The target is a GmrSD restriction endonuclease N-terminal domain-containing protein from Vibrionaceae. Its binding site spans helices and loops, mixing nonpolar patches with charged side chains.

Target sequence: MAGHIPPRQQLGRHRAFDIEYLVHIKAKGEHKGCRWSGRSAMGLPLPEWQRPYEWDLTQQERFIESIYKDLYHGVYVVNSTDYVDSSGCPKKFSSALIDGQQRITTLERYLSGEFKVFGAYWLELSKAEHRRFLTTPFHCIEVDIWDEMELRDLSDRLAFGGTTHKDEYRATKGYNYSEQSQV

Starting minibinder, 69 residues: MEEFLRKLRRLLSKVDKKAGEEYFKLVEPAVRRMDPGDFLLISFEGFSYYIEREGDDEFSISIIRDDDR

Modelled complex:
């Protein structure tokens, strides 16, 4: 009858952005007093279940080096942007960073001048060196998910599919599935 | 240029006088290298500053309070 492999499911819409896109996201500053999250990375709000920033300085340096060397080809995952009609405030989980928190936070630290790479701070570099970094592809997948359990499950699947995590960092830890059935 | 650099120095020094003066030493040369049309994002002690050079003597700055990470 059918093969053993199910049909492909597209996670979401692929966006061919560069690093400069994230700088503009941070600079835009749309979250004026009606935010659903007090945490962010490069201006992308973090859901409460996202683990703490864990990378040590060596990991941070190696990641930025990989971008300069054109060795990084990964993607990050964000949720779509949407607003509450009556207030214009972002809906809960609007623009949420679902996967890539460690990498995006590292970008933010580097561009903020918090550590050196190849012996120099970001601000010490030439315009040509800035343009080279900023135009490096840094693609994202945009999802459109508004059910919290579904987002938590997606976050876990993306994180644990690639690495081993402590149970305390699971996005579904402490989430009560019976609350989702009260409608 | 020099008017904007004085404003930027004051902004950073209001946050933390000693650390702000030290950070300005790093930022000033970067701002001086900007051409019209360039932008620069800097961060200092919980604030981000998005700087644009719009013309020879035209600068704008947007100040963004950083979120927790």
């Amino acid at each position: 009858m059918a093969g053993h492999i199910p049909p492909r499911q597209q996670l979401g819409r692929h966006r061919a952005f560069d690093i400069e896109y994230l700088v503009h996201i941070k600079a835009k500053g749309e979250h004026k007093g009606c935010r659903w999250s007090g945490r962010s990375a490069m201006g992308l709000p973090l859901p409460e279940w996202q683990r703490p920033y864990e990378w040590d300085l060596t990991q941070q340096e190696r990641f930025i080096e990989s971008i300069y060397k054109d060795l990084y080809h990964g993607v990050y995952v964000v949720n779509s942007t949407d607003y509450v009609d009556s207030s214009g405030c972002p809906k809960k989980f609007s623009s949420a960073l679902i996967d890539g928190q460690q990498r995006i936070t590292t970008l933010e630290r580097y561009l903020s001048g918090e550590f050196k790479v190849f012996g120099a701070y970001w601000l010490e570099l030439s315009k040509a060196e800035h343009r080279r970094f900023l135009t490096t592809p840094f693609h994202c997948i945009e999802v459109d998910i508004w059910d919290e359990m579904e987002l938590r499950d997606l976050s876990d699947r993306l994180a644990f599919g690639g690495t081993t995590h402590k149970d305390e960092y699971r996005a579904t830890k402490g989430y009560n599935y019976s609350e989702q059935s009260q409608v | 240029m020099e008017e904007f650099l004085r404003k930027l120095r004051r902004l950073l020094s209001k946050v933390d006088k000693k650390a702000g003066e030290e950070y300005f030493k790093l930022v000033e040369p970067a701002v001086r290298r900007m051409d019209p049309g360039d932008f620069l994002l800097i961060s200092f002690e919980g604030f981000s500053y998005y700087i644009e050079r719009e013309g020879d003597d035209e600068f704008s700055i947007s100040i963004i309070r950083d979120d927790d990470r």

The binder's second helix lies against target Leu123, its strands cover target Val23 and Ala27, and its tail follows the target loop around Ser40. All structures and effects on binding here are computed predictions, not measurements. Each variant is made from, and compared with, the parent sequence, meaning the best design so far. Residues belong to the binder unless marked as the target's.

## Variant 1

Is Asp38 to Asn with Ser48 to Ala a gain, a loss or neutral for predicted binding?

Result: A large loss. In the parent sequence, Asp38 forms a salt bridge with target Lys127, and Ser48 grazes target Lys26. The variant cannot be placed reliably on the target. Removing the charge is a plausible cause, but neither mutation is tested alone.

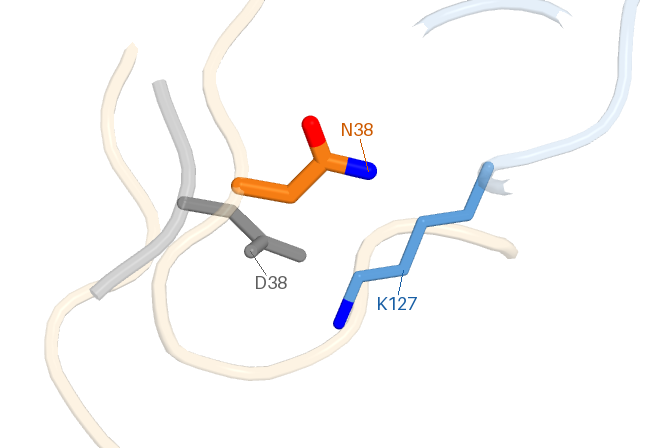
Asp38 to Asn beside target Lys127, with the old side chain gray, the new one orange and the target blue. Throughout, dashed lines are the polar contacts of just the one model drawn; the discussion ignores those that don't recur across predictions.

## Variant 2

Where is Arg33 to Val with Phe39 to Ile predicted to land relative to the parent sequence?

Result: Far below it. Arg33 hydrogen-bonds to the backbone of target Leu123, while Phe39, on the first strand, rests against target Glu20, Val23, His24 and Leu134. No dependable arrangement emerges for the variant. Isoleucine may cover that patch poorly, though either mutation could be responsible.

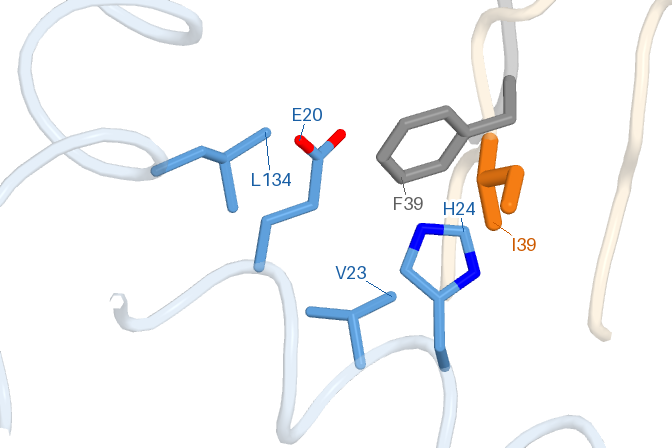
Phe39 to Ile with target Glu20, Val23, His24 and Leu134.

## Variant 3

Is the variant with Asp35 to Asn and Ile64 to Trp expected to bind more tightly than the parent sequence?

Result: No, about as tightly. Loop residue 35 trades its salt bridge with target Lys127 for a faint contact. On the third strand, tryptophan keeps the contact with target Ala27 and adds target Lys26. The effects may cancel or both be small, and neither mutation is kept.

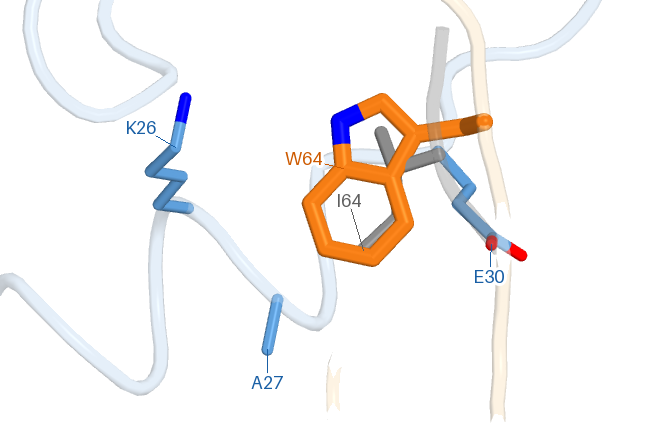
Ile64 to Trp with target Lys26, Ala27 and Glu30.

## Variant 4

Does Leu40 to Phe with Asp67 to His count as a gain, a loss or neutral for modelled binding?

Result: A loss. Residue 40 meets target Leu123 either way. In the tail, His67 lies against target Gly38 and Arg39 but gives up aspartate's salt bridge to target Arg35 and hydrogen bond to target Ser40. Leu41 also leaves target Val23, and Ser43 loses its hydrogen bond to target Ser112, so the cost may be spread out.

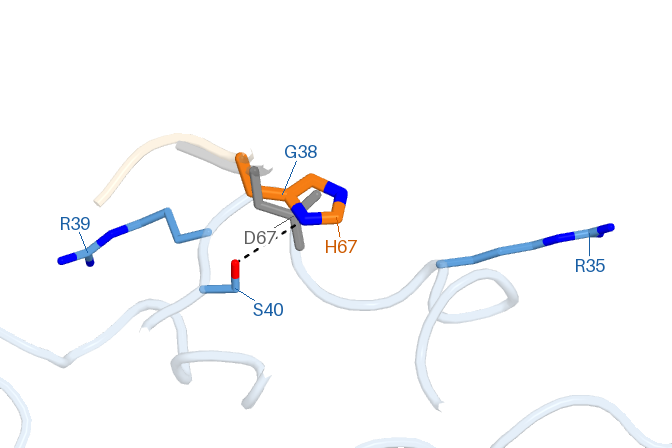
Asp67 to His with target Arg35, Gly38, Arg39 and Ser40.

## Variant 5

Where do predictions place Ser43 to Tyr with Tyr50 to Leu against the parent sequence?

Result: Far below it. Ser43 hydrogen-bonds to target Ser112; tyrosine bonds to it backbone to backbone and also reaches target Glu114. Residue 50 still meets target Ala27. However, Leu41 loses target Val23 and Ile64 loses target Ala27, suggesting that the strands sit less snugly.

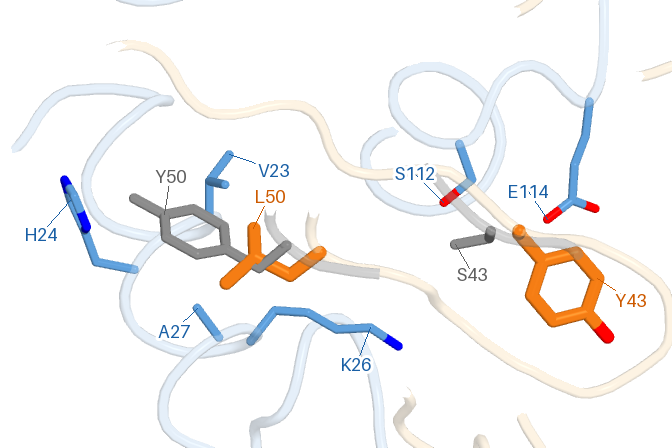
Ser43 to Tyr and Tyr50 to Leu with target Val23, Ala27, Ser112 and Glu114.

## Variant 6

Does Tyr23 to Ile with Phe39 to Lys give tighter predicted binding than the parent sequence?

Result: No, much weaker. The mutations remove one ring from target Leu123 and another from the patch around target Val23 and Leu134. The variant's placement is uncertain, but a charged lysine probably suits that partly nonpolar patch poorly, even with target Glu20 nearby.

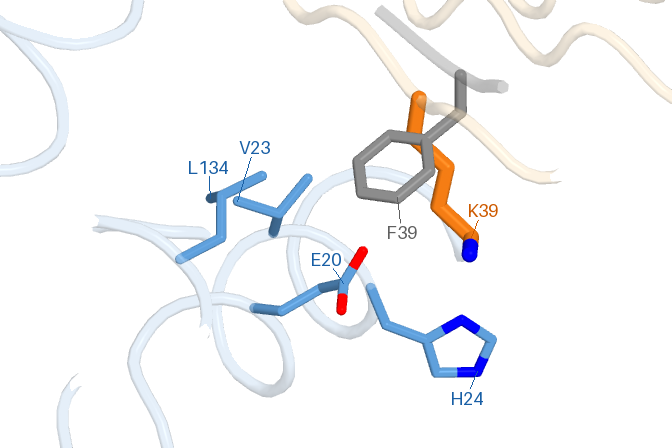
Phe39 to Lys with target Glu20, Val23, His24 and Leu134.

## Variant 7

Is Arg33 to Trp a gain, a loss or neutral for computed binding?

Result: A gain. This second-helix position gives up its hydrogen bond to the backbone of target Leu123 and settles against target Ser126, Lys127 and His130. The broad ring probably buries more surface, and removing a positive charge near target Lys127 may also help. Trp33 joins the parent sequence.

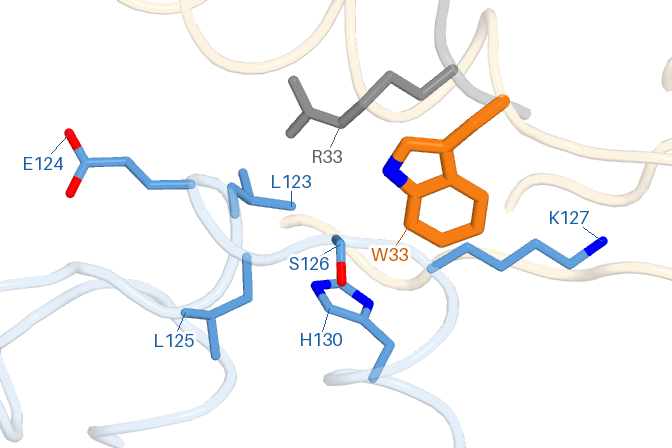
Arg33 to Trp with target Leu123, Ser126, Lys127 and His130.

## Variant 8

Where is Asp38 to Gln with Tyr50 to Asn expected to land relative to the parent sequence?

Result: Far below it. In the parent sequence, Asp38 pairs with target Lys127, while Tyr50 hydrogen-bonds to target His24 and covers target Ala27. The variant yields no trustworthy complex, so the lost charge, the lost ring or both could be to blame.

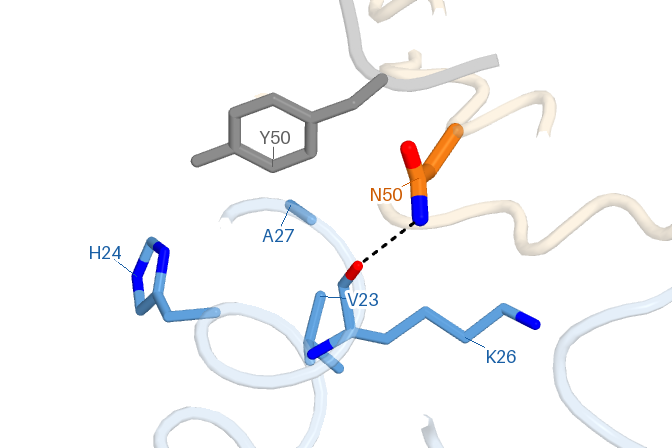
Tyr50 to Asn with target His24 and Ala27.

## Variant 9

Is the variant with Tyr23 to His and Tyr50 to Phe predicted to bind more tightly than the parent sequence?

Result: Yes, more tightly. His23 only brushes target Leu123, where tyrosine makes fuller contact. Phe50, on the second strand, stays against target Ala27 but lacks the hydroxyl that bonds to target His24. These reduced contacts do not explain the improvement. Both mutations are carried forward.

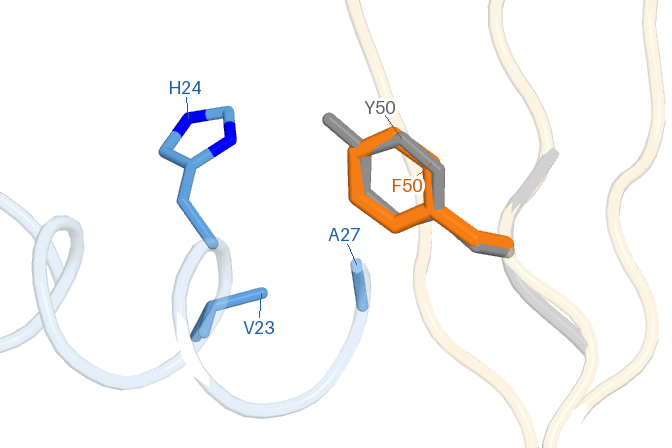
Tyr50 to Phe with target Val23, His24 and Ala27.

## Variant 10

For predicted binding, is Phe39 to Val a gain, a loss or neutral?

Result: A large loss. Valine still meets target Glu20 and His24 but no longer reaches target Val23. Leu41 loses that residue too, and the salt bridges from Asp38 to target Lys127 and Asp67 to target Arg35 disappear. This lone mutation suggests that the phenyl ring helps seat the wider interface.

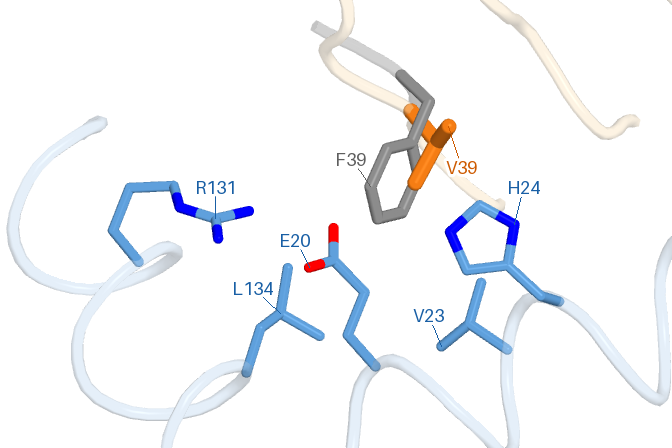
Phe39 to Val with target Glu20, Val23 and His24.

## Variant 11

Where does Phe39 to His with Ile64 to Tyr stand against the parent sequence in the predictions?

Result: Far below it. His39 gains a hydrogen bond to target Glu20 and stays beside target His24, but loses target Val23. Tyr64 contacts target Ala27, as isoleucine does. A polar ring seems a poor substitute at position 39, although Tyr64 may contribute.

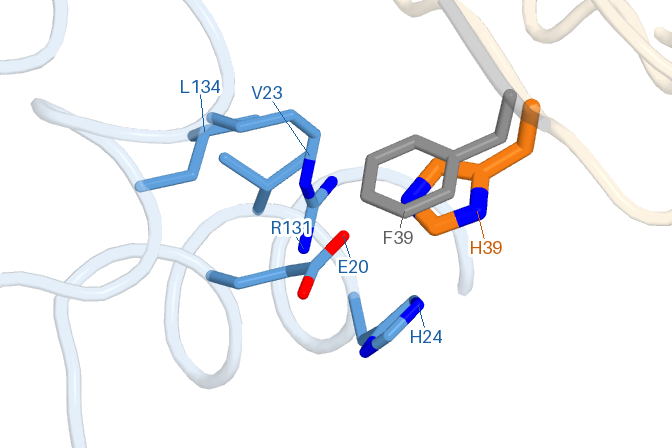
Phe39 to His with target Glu20, Val23 and His24.

## Variant 12

Is the Asp68 to Pro variant modelled to bind more tightly than the parent sequence?

Result: No, about as tightly. Asp68 makes backbone hydrogen bonds with target Gly38 and Ser40, whereas proline only skims that loop. Leu41 and Ile64 lose contacts, while Arg69 gains one with target Arg109. Proline's rigidity may offset the losses. The parent sequence stays unchanged.

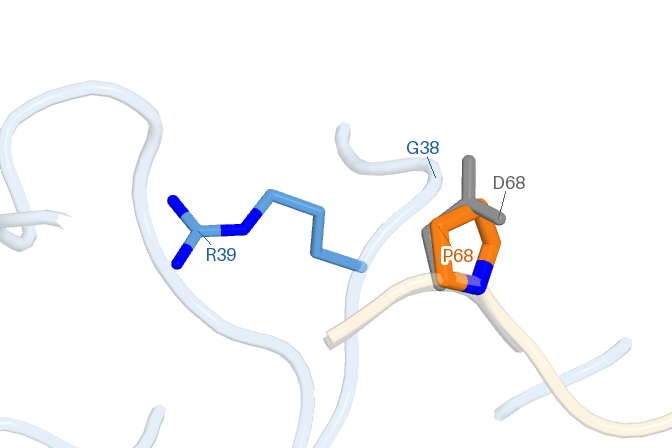
Asp68 to Pro with target Gly38 and Arg39.

## Variant 13

Is Arg65 to Tyr with Asp67 to Asn a gain, a loss or neutral for expected binding?

Result: A large loss. Arg65 has no stable target partner, and tyrosine merely grazes target Lys32. Asn67 loses the salt bridge to target Arg35 and the hydrogen bond to target Ser40, leaving a glancing contact with target Gly38. Leu26 also leaves target Glu124. Little appears to compensate for these losses.

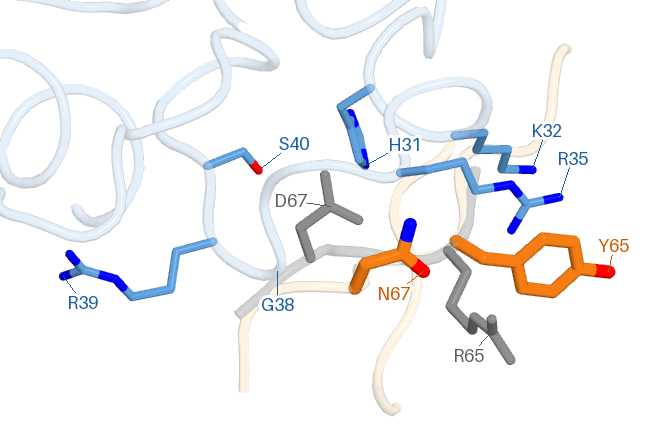
Arg65 to Tyr and Asp67 to Asn with target Lys32, Arg35, Gly38 and Ser40.

## Variant 14

Where is Asp67 to Leu with Asp68 to Pro predicted to land relative to the parent sequence?

Result: Above it. Leu67 exchanges aspartate's polar bonds for packing against target His31, Gly38, Arg39 and Ser40, and Pro68 keeps a backbone hydrogen bond with target Ser40. Since proline alone is about neutral, leucine probably supplies the benefit, perhaps helped by a stiffer tail. Both mutations enter the parent sequence.

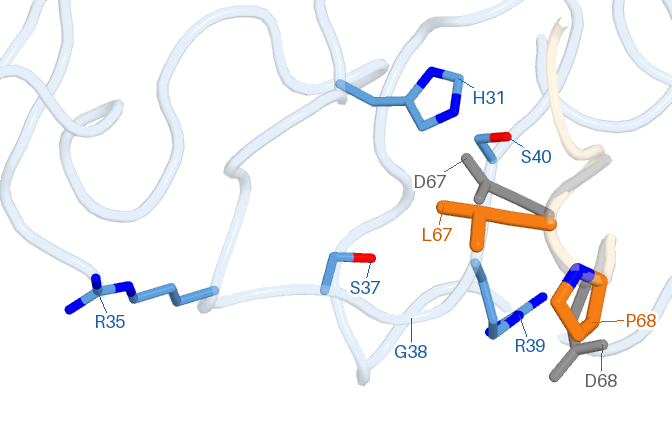
Asp67 to Leu and Asp68 to Pro with target His31, Gly38, Arg39 and Ser40.

## Variant 15

Is the variant with Lys18 to Glu and Ala30 to Val expected to bind more tightly than the parent sequence?

Result: No, less tightly. Both positions lie in the second helix, and residue 18 makes no lasting target contact in either form. Val30 presses more fully against target Leu123, but Asp38 loses its salt bridge, Phe39 loses target Leu134 and Phe50 loses target His24. The added bulk may shift the binder.

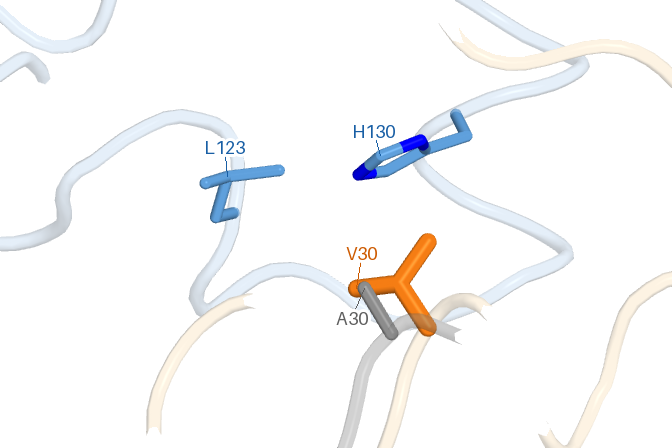
Ala30 to Val with target Leu123 and His130.

## Variant 16

Does Lys18 to Glu with Leu26 to Lys mean a gain, a loss or no change in computed binding?

Result: Essentially no change. Residue 18 again has no steady partner. Leu26 rests against target Leu123 and Glu124, while lysine keeps only a light touch on the former. This helix contact appears tolerant of change, and neither mutation is retained.

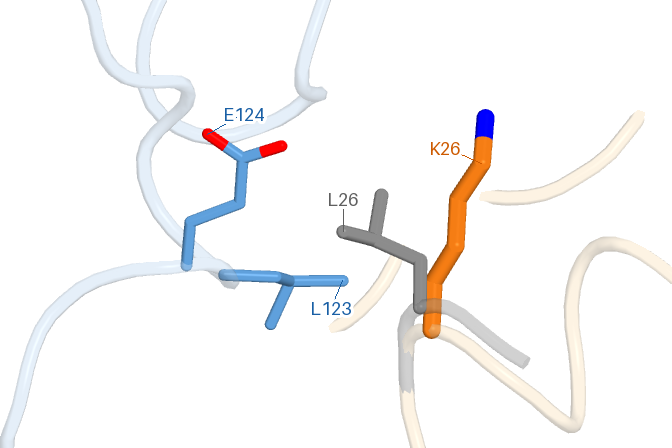
Leu26 to Lys with target Leu123 and Glu124.

## Variant 17

Where do predictions put Ala30 to Met with Arg69 to Gln relative to the parent sequence?

Result: Far below it. Where alanine brushes target Leu123, Met30 reaches target His130, which Trp33 loses. At the tail's end, Gln69 hydrogen-bonds to target Glu108 but cannot reproduce arginine's salt bridges with target Glu108 and Glu114. Crowding and lost charge pairing are both plausible causes.

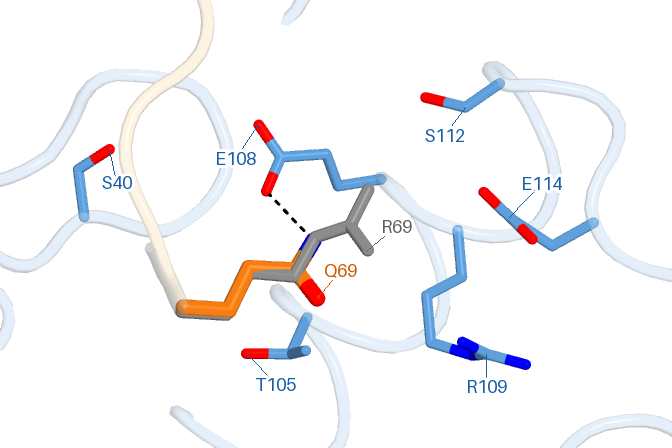
Arg69 to Gln with target Thr105, Glu108, Arg109 and Glu114.

## Variant 18

Is the variant with Ala30 to Val alone predicted to bind more tightly than the parent sequence?

Result: No, less tightly. Closer contact with target Leu123 again comes with the same losses at Asp38, Phe39 and Phe50 as in variant 15. Valine is therefore enough to cause the setback without Glu18, probably because this position has little room.

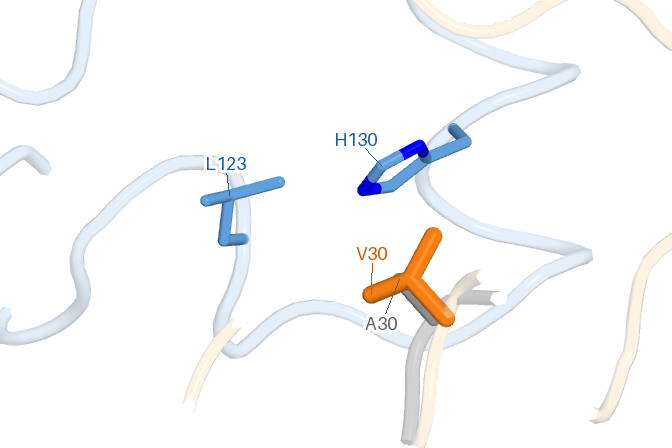
Ala30 to Val beside target Leu123 and His130.

## What the target wants

The best design is variant 14, which is predicted to bind far better than the start. It carries Tyr23 to His, Arg33 to Trp, Tyr50 to Phe, Asp67 to Leu and Asp68 to Pro.

Final sequence: MEEFLRKLRRLLSKVDKKAGEEHFKLVEPAVRWMDPGDFLLISFEGFSYFIEREGDDEFSISIIRDLPR

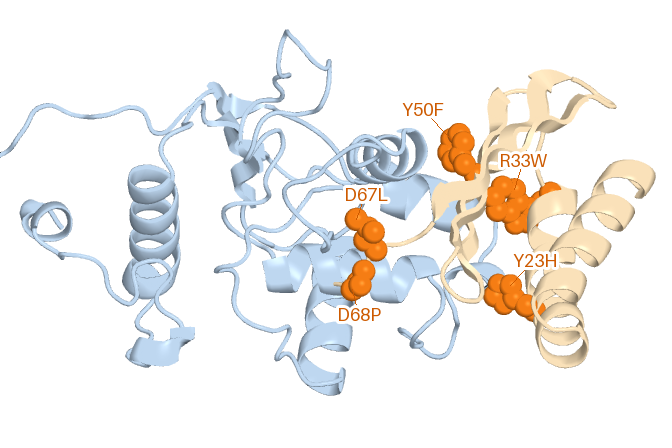
The final complex, with the target pale blue, the binder pale orange and side chains that differ from the start as orange spheres.

The predictions favor aromatic side chains against the target's helices: Phe39 on the patch around target Val23 and Leu134, Trp33 against target Ser126, Lys127 and His130, and Phe50 beside target His24 and Ala27. Single mutations support the first two, while the third rests on paired changes. Nonpolar Leu40, Leu41 and Ile42 complete the packing around target Val23 and Leu123. In the tail, leucine followed by proline at positions 67 and 68 suits the target loop around Ser40.

The favored designs also keep complementary charges, with Asp38 facing target Lys127 and Arg69 facing target Glu108 and Glu114, although neither is mutated alone. The predictions argue against smaller or polar residues at position 39, anything bulkier than alanine at position 30, and giving up the salt bridge at position 67 without broad packing in return. A new local contact tends not to pay when it loosens the rest of the interface.